# Fitting a nanobody to a thioredoxin domain-containing protein

A surface that mixes oily and charged groups poses a problem for a binder: it must hide nonpolar side chains from water without leaving their polar neighbors short of partners. The site on this thioredoxin domain-containing protein is such a surface, with aromatic and aliphatic residues lying among lysines and glutamates. The binder is a 118-residue nanobody.

Target sequence: MKWNATVIALFVTLVNYSQVKDDISIVQYSAEFLKEKEISLKSFKDYNTQVLYLSKDKKIFEKENIKYLPTVILYNDGNEILRIDGGIKLSLPENTNKQIQEEINLILRNRF

Starting nanobody: QVQLQESGGGLVQAGGSLRLSCAGSGRTFRNYVMAWFRQAPGKEREFVSSIIWIGGSTVYRDSVKGRFTIARDNAANAVYLQMNSLKPEDTAVYYCAALEIGAVDLYWGQGTQVTVSS

Predicted structure:
Amino acid sequence: MKWNATVIALFVTLVNYSQVKDDISIVQYSAEFLKEKEISLKSFKDYNTQVLYLSKDKKIFEKENIKYLPTVILYNDGNEILRIDGGIKLSLPENTNKQIQEEINLILRNRF
Amino acid sequence: QVQLQESGGGLVQAGGSLRLSCAGSGRTFRNYVMAWFRQAPGKEREFVSSIIWIGGSTVYRDSVKGRFTIARDNAANAVYLQMNSLKPEDTAVYYCAALEIGAVDLYWGQGTQVTVSS
């Protein structure tokens, strides 16, 4: 069997997709040297979660206009709902996960 | 437009020491995080250490804590990595990197080879 160029190109495009924003998604934008500053996303294990790193995913950081690290963004069906960043101290607020959960609860309440 | 130049790499016996230097030009590092990364053949580039220029706060990869020390020199616009108690697994090309806070631009030097013989 021969693979035509169109099928190969579509497969390569799908394999290169590195960001998930479907449904409720929580994405942490970070750098390898900031791993100790990251928050745990384990409390959101029932949703889509991802950590992206500047050295590997620079184009996504530019597309999302990430200016401070770490940054955590909550998406609903591809739309940004909440953005929290570490500012010049490179440190997310202690209540970051509480704020995210409160917004998730609002999203879920409004699904009718 | 910051430009970075590493130096100080070489061949050293296990247990030995080396000091890497990274000189910066083009801009002062006032609003930068300076970092060292390394890459062994066939492996991904990995974080080693960083220093926030203002304030001097440092971070180290766990495997180098207590053996490596990052330091800055404001007058020379340079950052150093003192590497003590070197092990064969420290063998890699070491890269200096600069991250501008507020713009997420990451600048790389050309790399310097460190080889630790057993």

All structures here are models, and every outcome comes from computation rather than a binding measurement. Residues are numbered sequentially along each chain, without an antibody numbering scheme.

At the start, binder V33, F37, F47, S50 and L99 gather around target F33. In the binder's CDR2 loop, I52 meets target L90, while CDR3 reaches from target I88 across K67 and L69 to L54. Each variant is made from the best design so far and compared with it.

## L99V, I101K and A103S

In CDR3, binder L99 rests against target F33, I101 lies on target I88, and A103 only grazes target K67. Changing all three brings a predicted loss, and no reliable pose emerges. Shortening one hydrophobic side chain and charging another may weaken the nonpolar contact, though their effects cannot be separated.

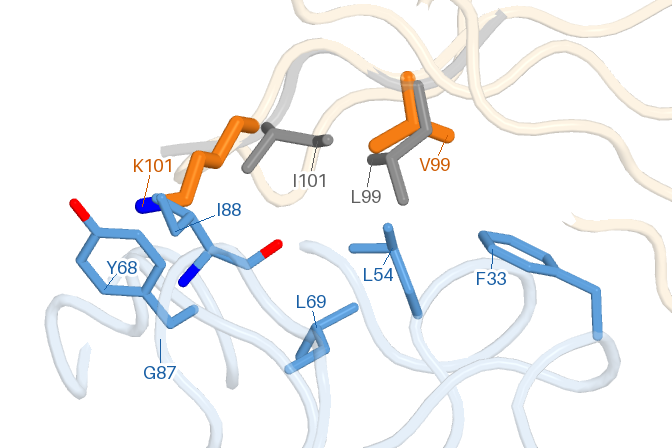
I101K and L99V laid onto the earlier pose near target F33 and I88, with old side chains gray, new ones orange and target residues blue. The close-ups each come from a single predicted structure, whose polar contacts are dashed; only those that persist from model to model count as bonds in the text.

## V59P, G102Y and V104A

Binder V59 in CDR2 brushes target F33 and E36. In CDR3, G102 hydrogen-bonds to target K67, backbone to backbone, and V104 sits against target L54, I66, K67 and L69. Computed binding goes down, and the nanobody's placement becomes uncertain. Alanine may leave a gap, while proline or tyrosine could disturb a loop's shape.

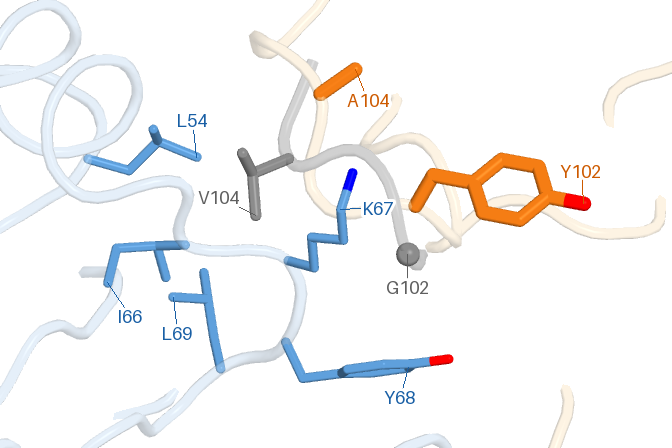
V104A and G102Y laid onto the earlier pose beside target L54, K67, Y68 and L69.

## S50V and V104L

Binder S50 in CDR2 touches target F33, and V104 occupies the niche between target L54, I66, K67 and L69. These more hydrophobic replacements give a predicted loss. There is no trustworthy pose to explain it, but extra nonpolar surface helps only if its shape fits.

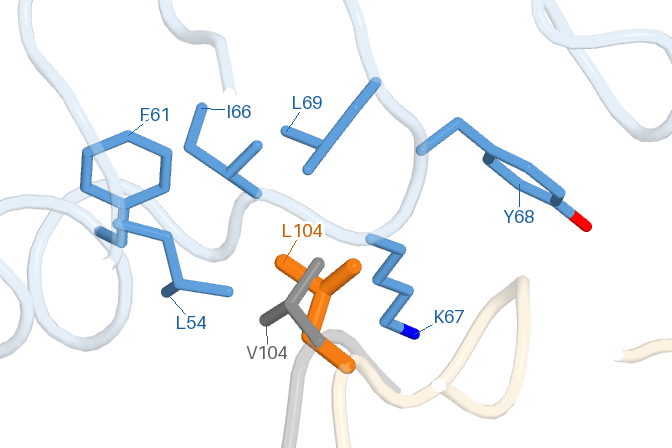
V104L among target L54, I66, K67 and L69.

## L99M

Binder L99 leans on the ring of target F33. With methionine in its place, computed binding holds about steady. M99 makes the same contact, suggesting that a flexible, similarly sized hydrophobe does the same job. The starting design remains the best so far.

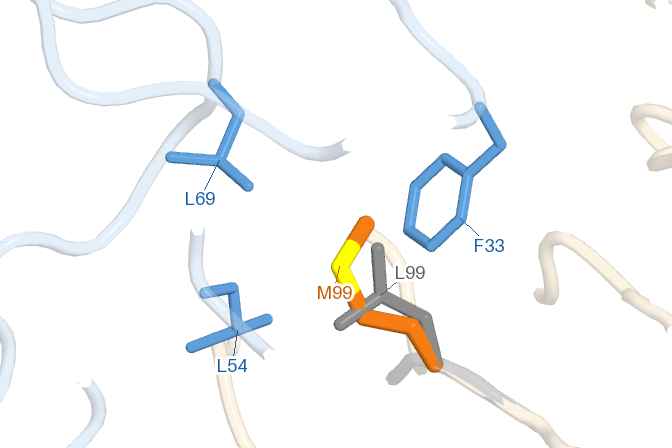
L99M near target F33, L54 and L69.

## S50Y and G55E

Both positions are in CDR2, where binder S50 touches target F33 and G55 has no lasting contact. The pair produces a predicted gain and is carried forward.

Y50 covers target L34 as well as F33, and E55 lies against target K89. The pose shifts, with binder V33 leaving target F33 and binder F47 leaving target E32. Tyrosine probably buries more nonpolar surface, and glutamate may suit the nearby positive charge, although no salt bridge appears. Neither mutation can take sole credit.

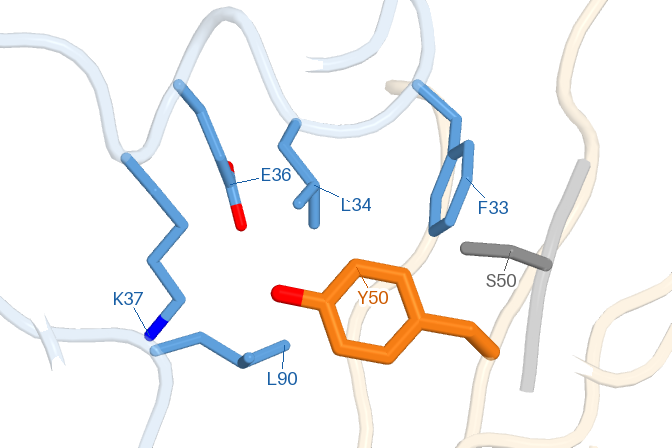
S50Y beside target F33, L34 and E36.

## Y50K and I101S

Binder Y50 covers target F33 and L34, while I101 now lies against target Y68 and I88. Replacing both sends computed binding down.

K50 keeps the L34 contact, hydrogen-bonds to the backbone of target F33 and forms a salt bridge with target E36. S101 merely skims the target, while binder V33, A35 and L106 move onto target F33. The new interactions apparently cannot repay the lost hydrophobic packing, perhaps because exposed polar groups already have good partners in water.

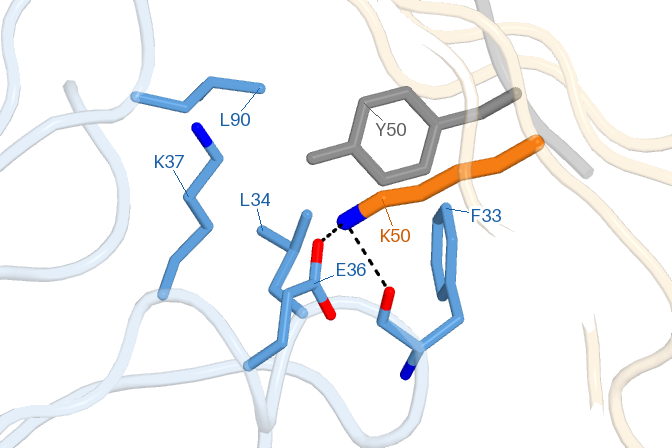
Y50K near target F33, L34 and E36.

## E55D, G102L and V104T

Binder E55 rests on target K89, G102 bonds to the backbone of target K67, and V104 sits in its niche. The result is a predicted loss.

The shorter D55 hardly reaches K89, and L102 trades the backbone bond for contact with target Y68. T104 keeps valine's neighbors and adds a backbone hydrogen bond to target K58. The cost may therefore lie at 55 or 102, but threonine is not tested alone.

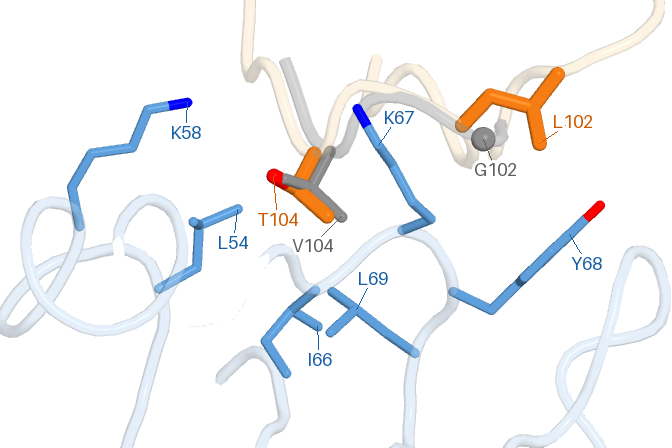
V104T and G102L near target L54, K58, K67 and Y68.

## I52G and E55D

Binder I52 and E55 touch the adjacent target residues L90 and K89, respectively. Computed binding falls when both are shortened. Neither replacement holds a steady contact, and although binder W53 picks up target I88, CDR2 seems to lose useful reach toward this loop.

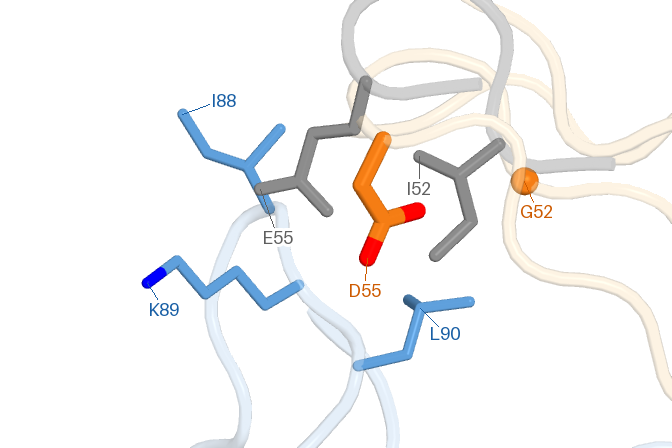
I52G and E55D opposite target I88, K89 and L90.

## L99F, G102Q and L106F

Within CDR3, binder L99 touches target F33, G102 bonds to the backbone of target K67, and L106 has no stable contact in the current pose. Computed binding goes up, making this variant the best design so far.

F99 spans target F33 and L69, and F106 also meets F33. Q102 gives up the backbone bond but lies against target Y68 and hydrogen-bonds to it. Binder I101 additionally reaches target L90. The new rings plausibly enclose target F33 more fully, though the gain belongs to the three mutations together.

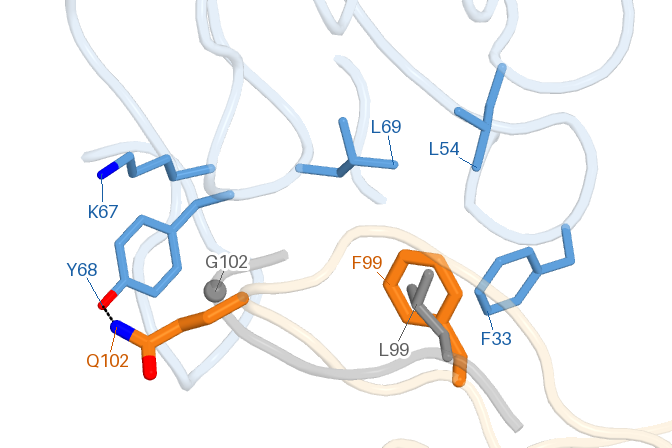
L99F and G102Q beside target F33, Y68 and L69.

## I52V, F99M and I101V

Binder I52 touches target L90, F99 spans target F33 and L69, and I101 contacts target Y68, I88 and L90. These conservative-looking mutations cause a large predicted loss.

V52 and M99 keep their partners, V101 loses L90, and binder I54 gains target I88. Such modest differences do not fully explain the drop. Trimming several side chains at once may loosen the fit even where the same residues still touch.

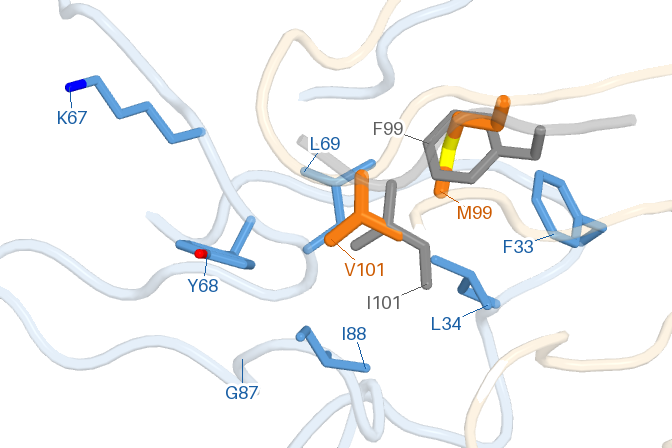
I101V and F99M near target F33, Y68, L69 and I88.

## E55G, Q102G and D105E

Binder E55 lies on target K89, Q102 touches and hydrogen-bonds to target Y68, and D105 in CDR3 forms a salt bridge with target K58. Here computed binding declines.

G55 loses contact, G102 recovers its backbone bond to target K67, and E105 preserves the salt bridge. The missing side chains at 55 and 102 are the likelier cause, although the longer acid could also fit less well.

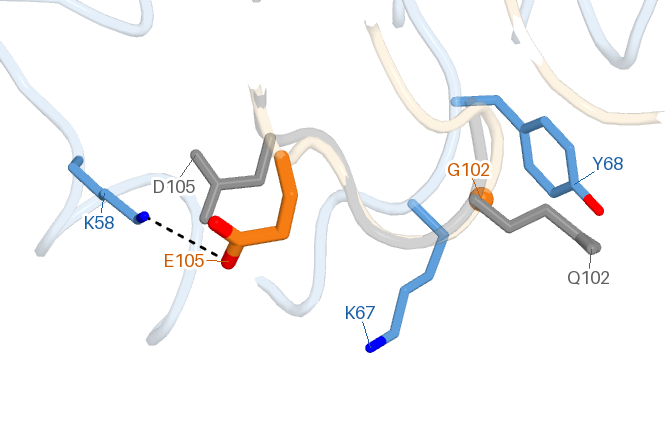
Q102G and D105E near target K58, K67 and Y68.

## I52N

Binder I52 makes a nonpolar contact with target L90. Substituting asparagine alone yields a predicted loss. N52 leaves L90 and hydrogen-bonds to the backbone of target I88, which suggests that covering the leucine is worth more here than the new bond.

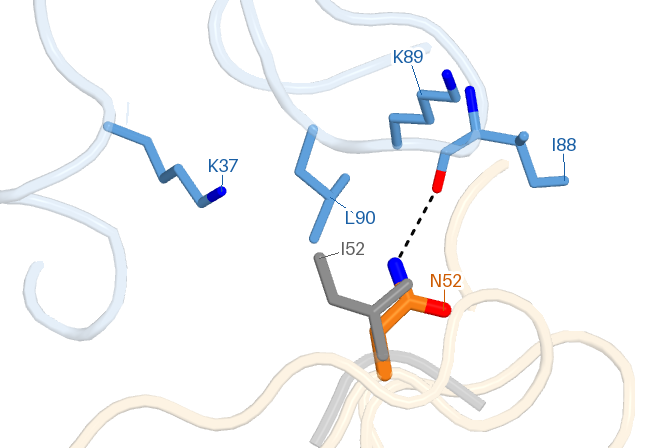
I52N beside target I88, K89 and L90.

## F99S and D105N

Binder F99 lies across target F33 and L69, and D105 pairs with target K58. Computed binding drops sharply, leaving no dependable pose. Serine removes the ring and asparagine removes the charge, so either or both could be responsible.

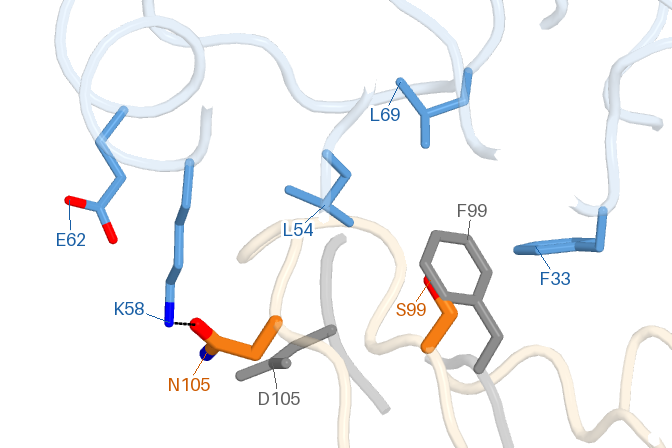
F99S and D105N near target F33, K58 and L69.

## F99V

This mutation changes only binder F99, which bridges target F33 and L69. The predicted loss is large. V99 still touches F33 but no longer reaches L69, while binder F106 gains target L54. Valine is hydrophobic, so the position appears to need size and reach as well.

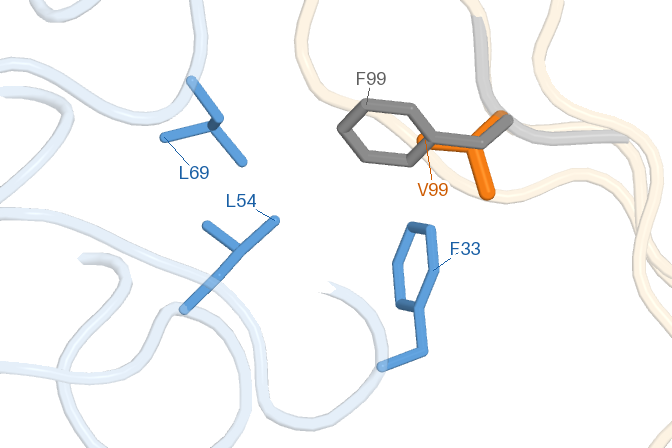
F99V near target F33, L54 and L69.

## V104N

Binder V104 now sits against target L54, K67 and L69. Asparagine brings a predicted gain and is carried forward.

N104 stays against L54 and L69, hydrogen-bonds to the backbone of target I66 and K67, and makes a backbone hydrogen bond to target K58. Binder I54 also meets target I88. The niche has oily walls but offers polar backbone groups, and a compact amide seems able to satisfy them. Unlike N52, this asparagine adds hydrogen bonds while keeping its hydrophobic neighbors.

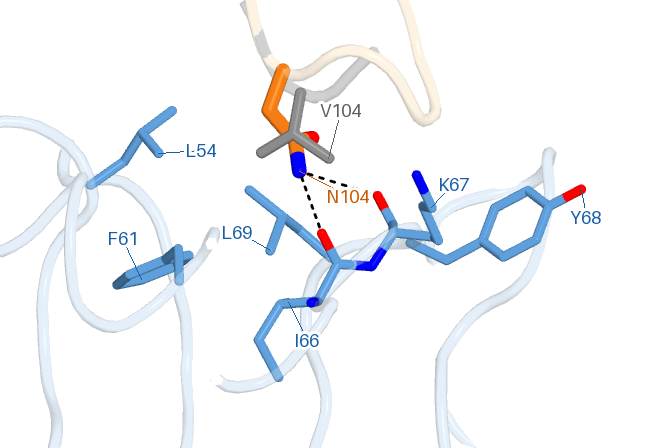
V104N among target L54, I66, K67 and L69.

## F99T and D105S

Binder F99 now contacts target F33, L54 and L69, while D105 retains its salt bridge with target K58. The variant suffers a large predicted loss and has no convincing placement. Threonine is about as small as valine, so it could explain the drop, leaving the value of the salt bridge unresolved.

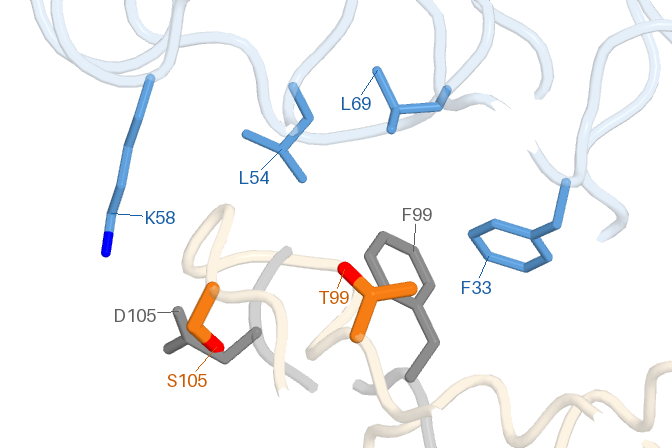
F99T and D105S near target F33, L54, K58 and L69.

## F99D

The ring of binder F99 sits among target F33, L54 and L69. With aspartate there, computed binding falls steeply and the pose is undetermined. The mutation probably both empties a hydrophobic space and introduces a charge that is costly to bury.

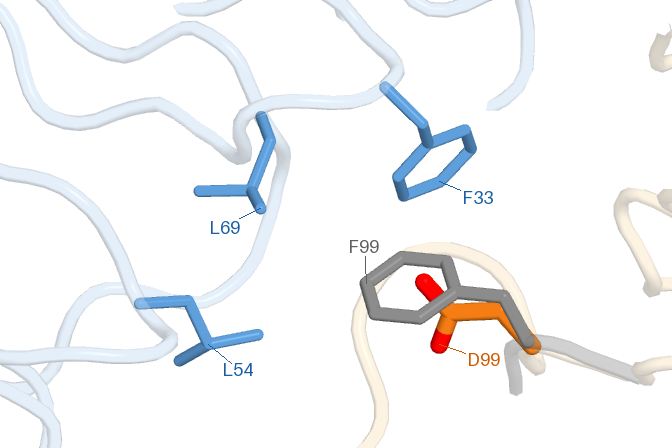
F99D laid onto the earlier pose beside target F33, L54 and L69.

## Y50S and N104V

Binder Y50 covers target F33 and L34, and N104 hydrogen-bonds to target K58, I66 and K67. Restoring both starting residues gives a large predicted loss, with no reliable pose. This agrees with the earlier benefit of N104 and suggests, without isolating it, a contribution from Y50.

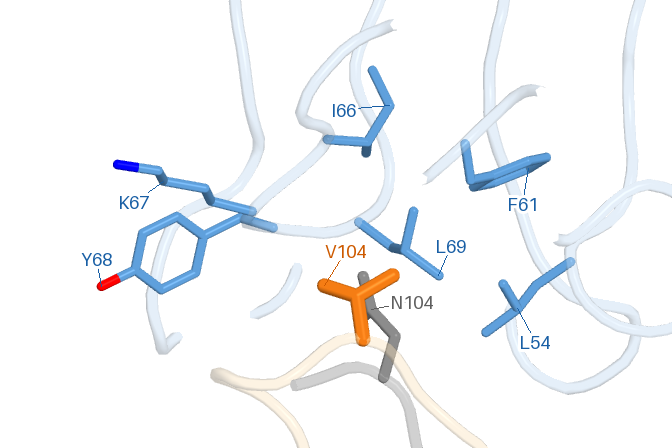
N104V among target L54, I66, K67 and L69.

## Q102F and F106I

Binder Q102 lies against target K67 and Y68 and hydrogen-bonds to the latter, while F106 touches target F33. Computed binding goes far down, and the model finds no secure placement. Phenylalanine cannot reproduce glutamine's hydrogen bond, and isoleucine may cover F33 less well, but their shares are unknown.

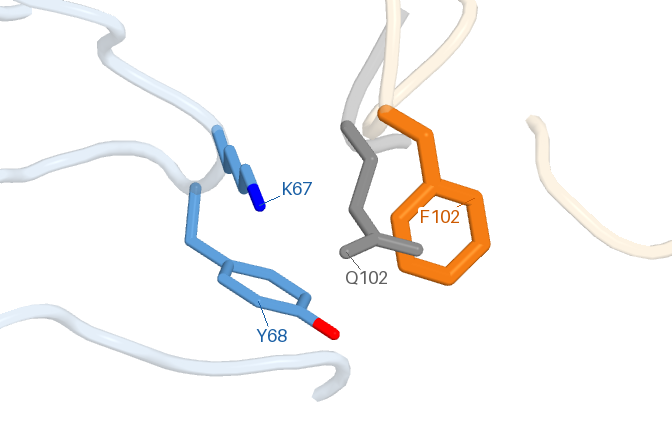
Q102F beside target K67 and Y68.

## The resulting design

The best design overall carries S50Y, G55E, L99F, G102Q, V104N and L106F. Its computed binding is far above that of the start, and its interface is predicted with confidence.

Final nanobody: QVQLQESGGGLVQAGGSLRLSCAGSGRTFRNYVMAWFRQAPGKEREFVSYIIWIEGSTVYRDSVKGRFTIARDNAANAVYLQMNSLKPEDTAVYYCAAFEIQANDFYWGQGTQVTVSS

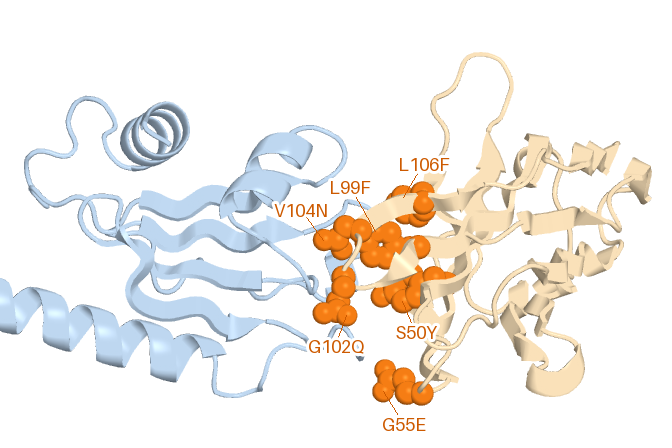
The final complex, with the target pale blue, the binder pale orange and side chains that differ from the start as orange spheres.

## What this target wants from a binder

The predictions favor an aromatic enclosure around target F33, built from binder F37, F47, Y50, F99 and F106. The evidence is strongest at 99, where phenylalanine also reaches target L54 and L69. Beside this cluster, they favor isoleucines at binder 52 and 101 to cover target L90, I88 and Y68.

Polar residues are favored where they add bonds while keeping close contact, most clearly binder N104 against the backbone of target I66 and K67. Glutamine at 102 facing target Y68, glutamate at 55 beside target K89 and aspartate at 105 paired with target K58 are also worth keeping, though they are tested only alongside other mutations.

The predictions argue against small or charged residues at binder 99, trimming several hydrophobic side chains at once, and giving up nonpolar contact at 50, 52 or 101 for a hydrogen bond or salt bridge.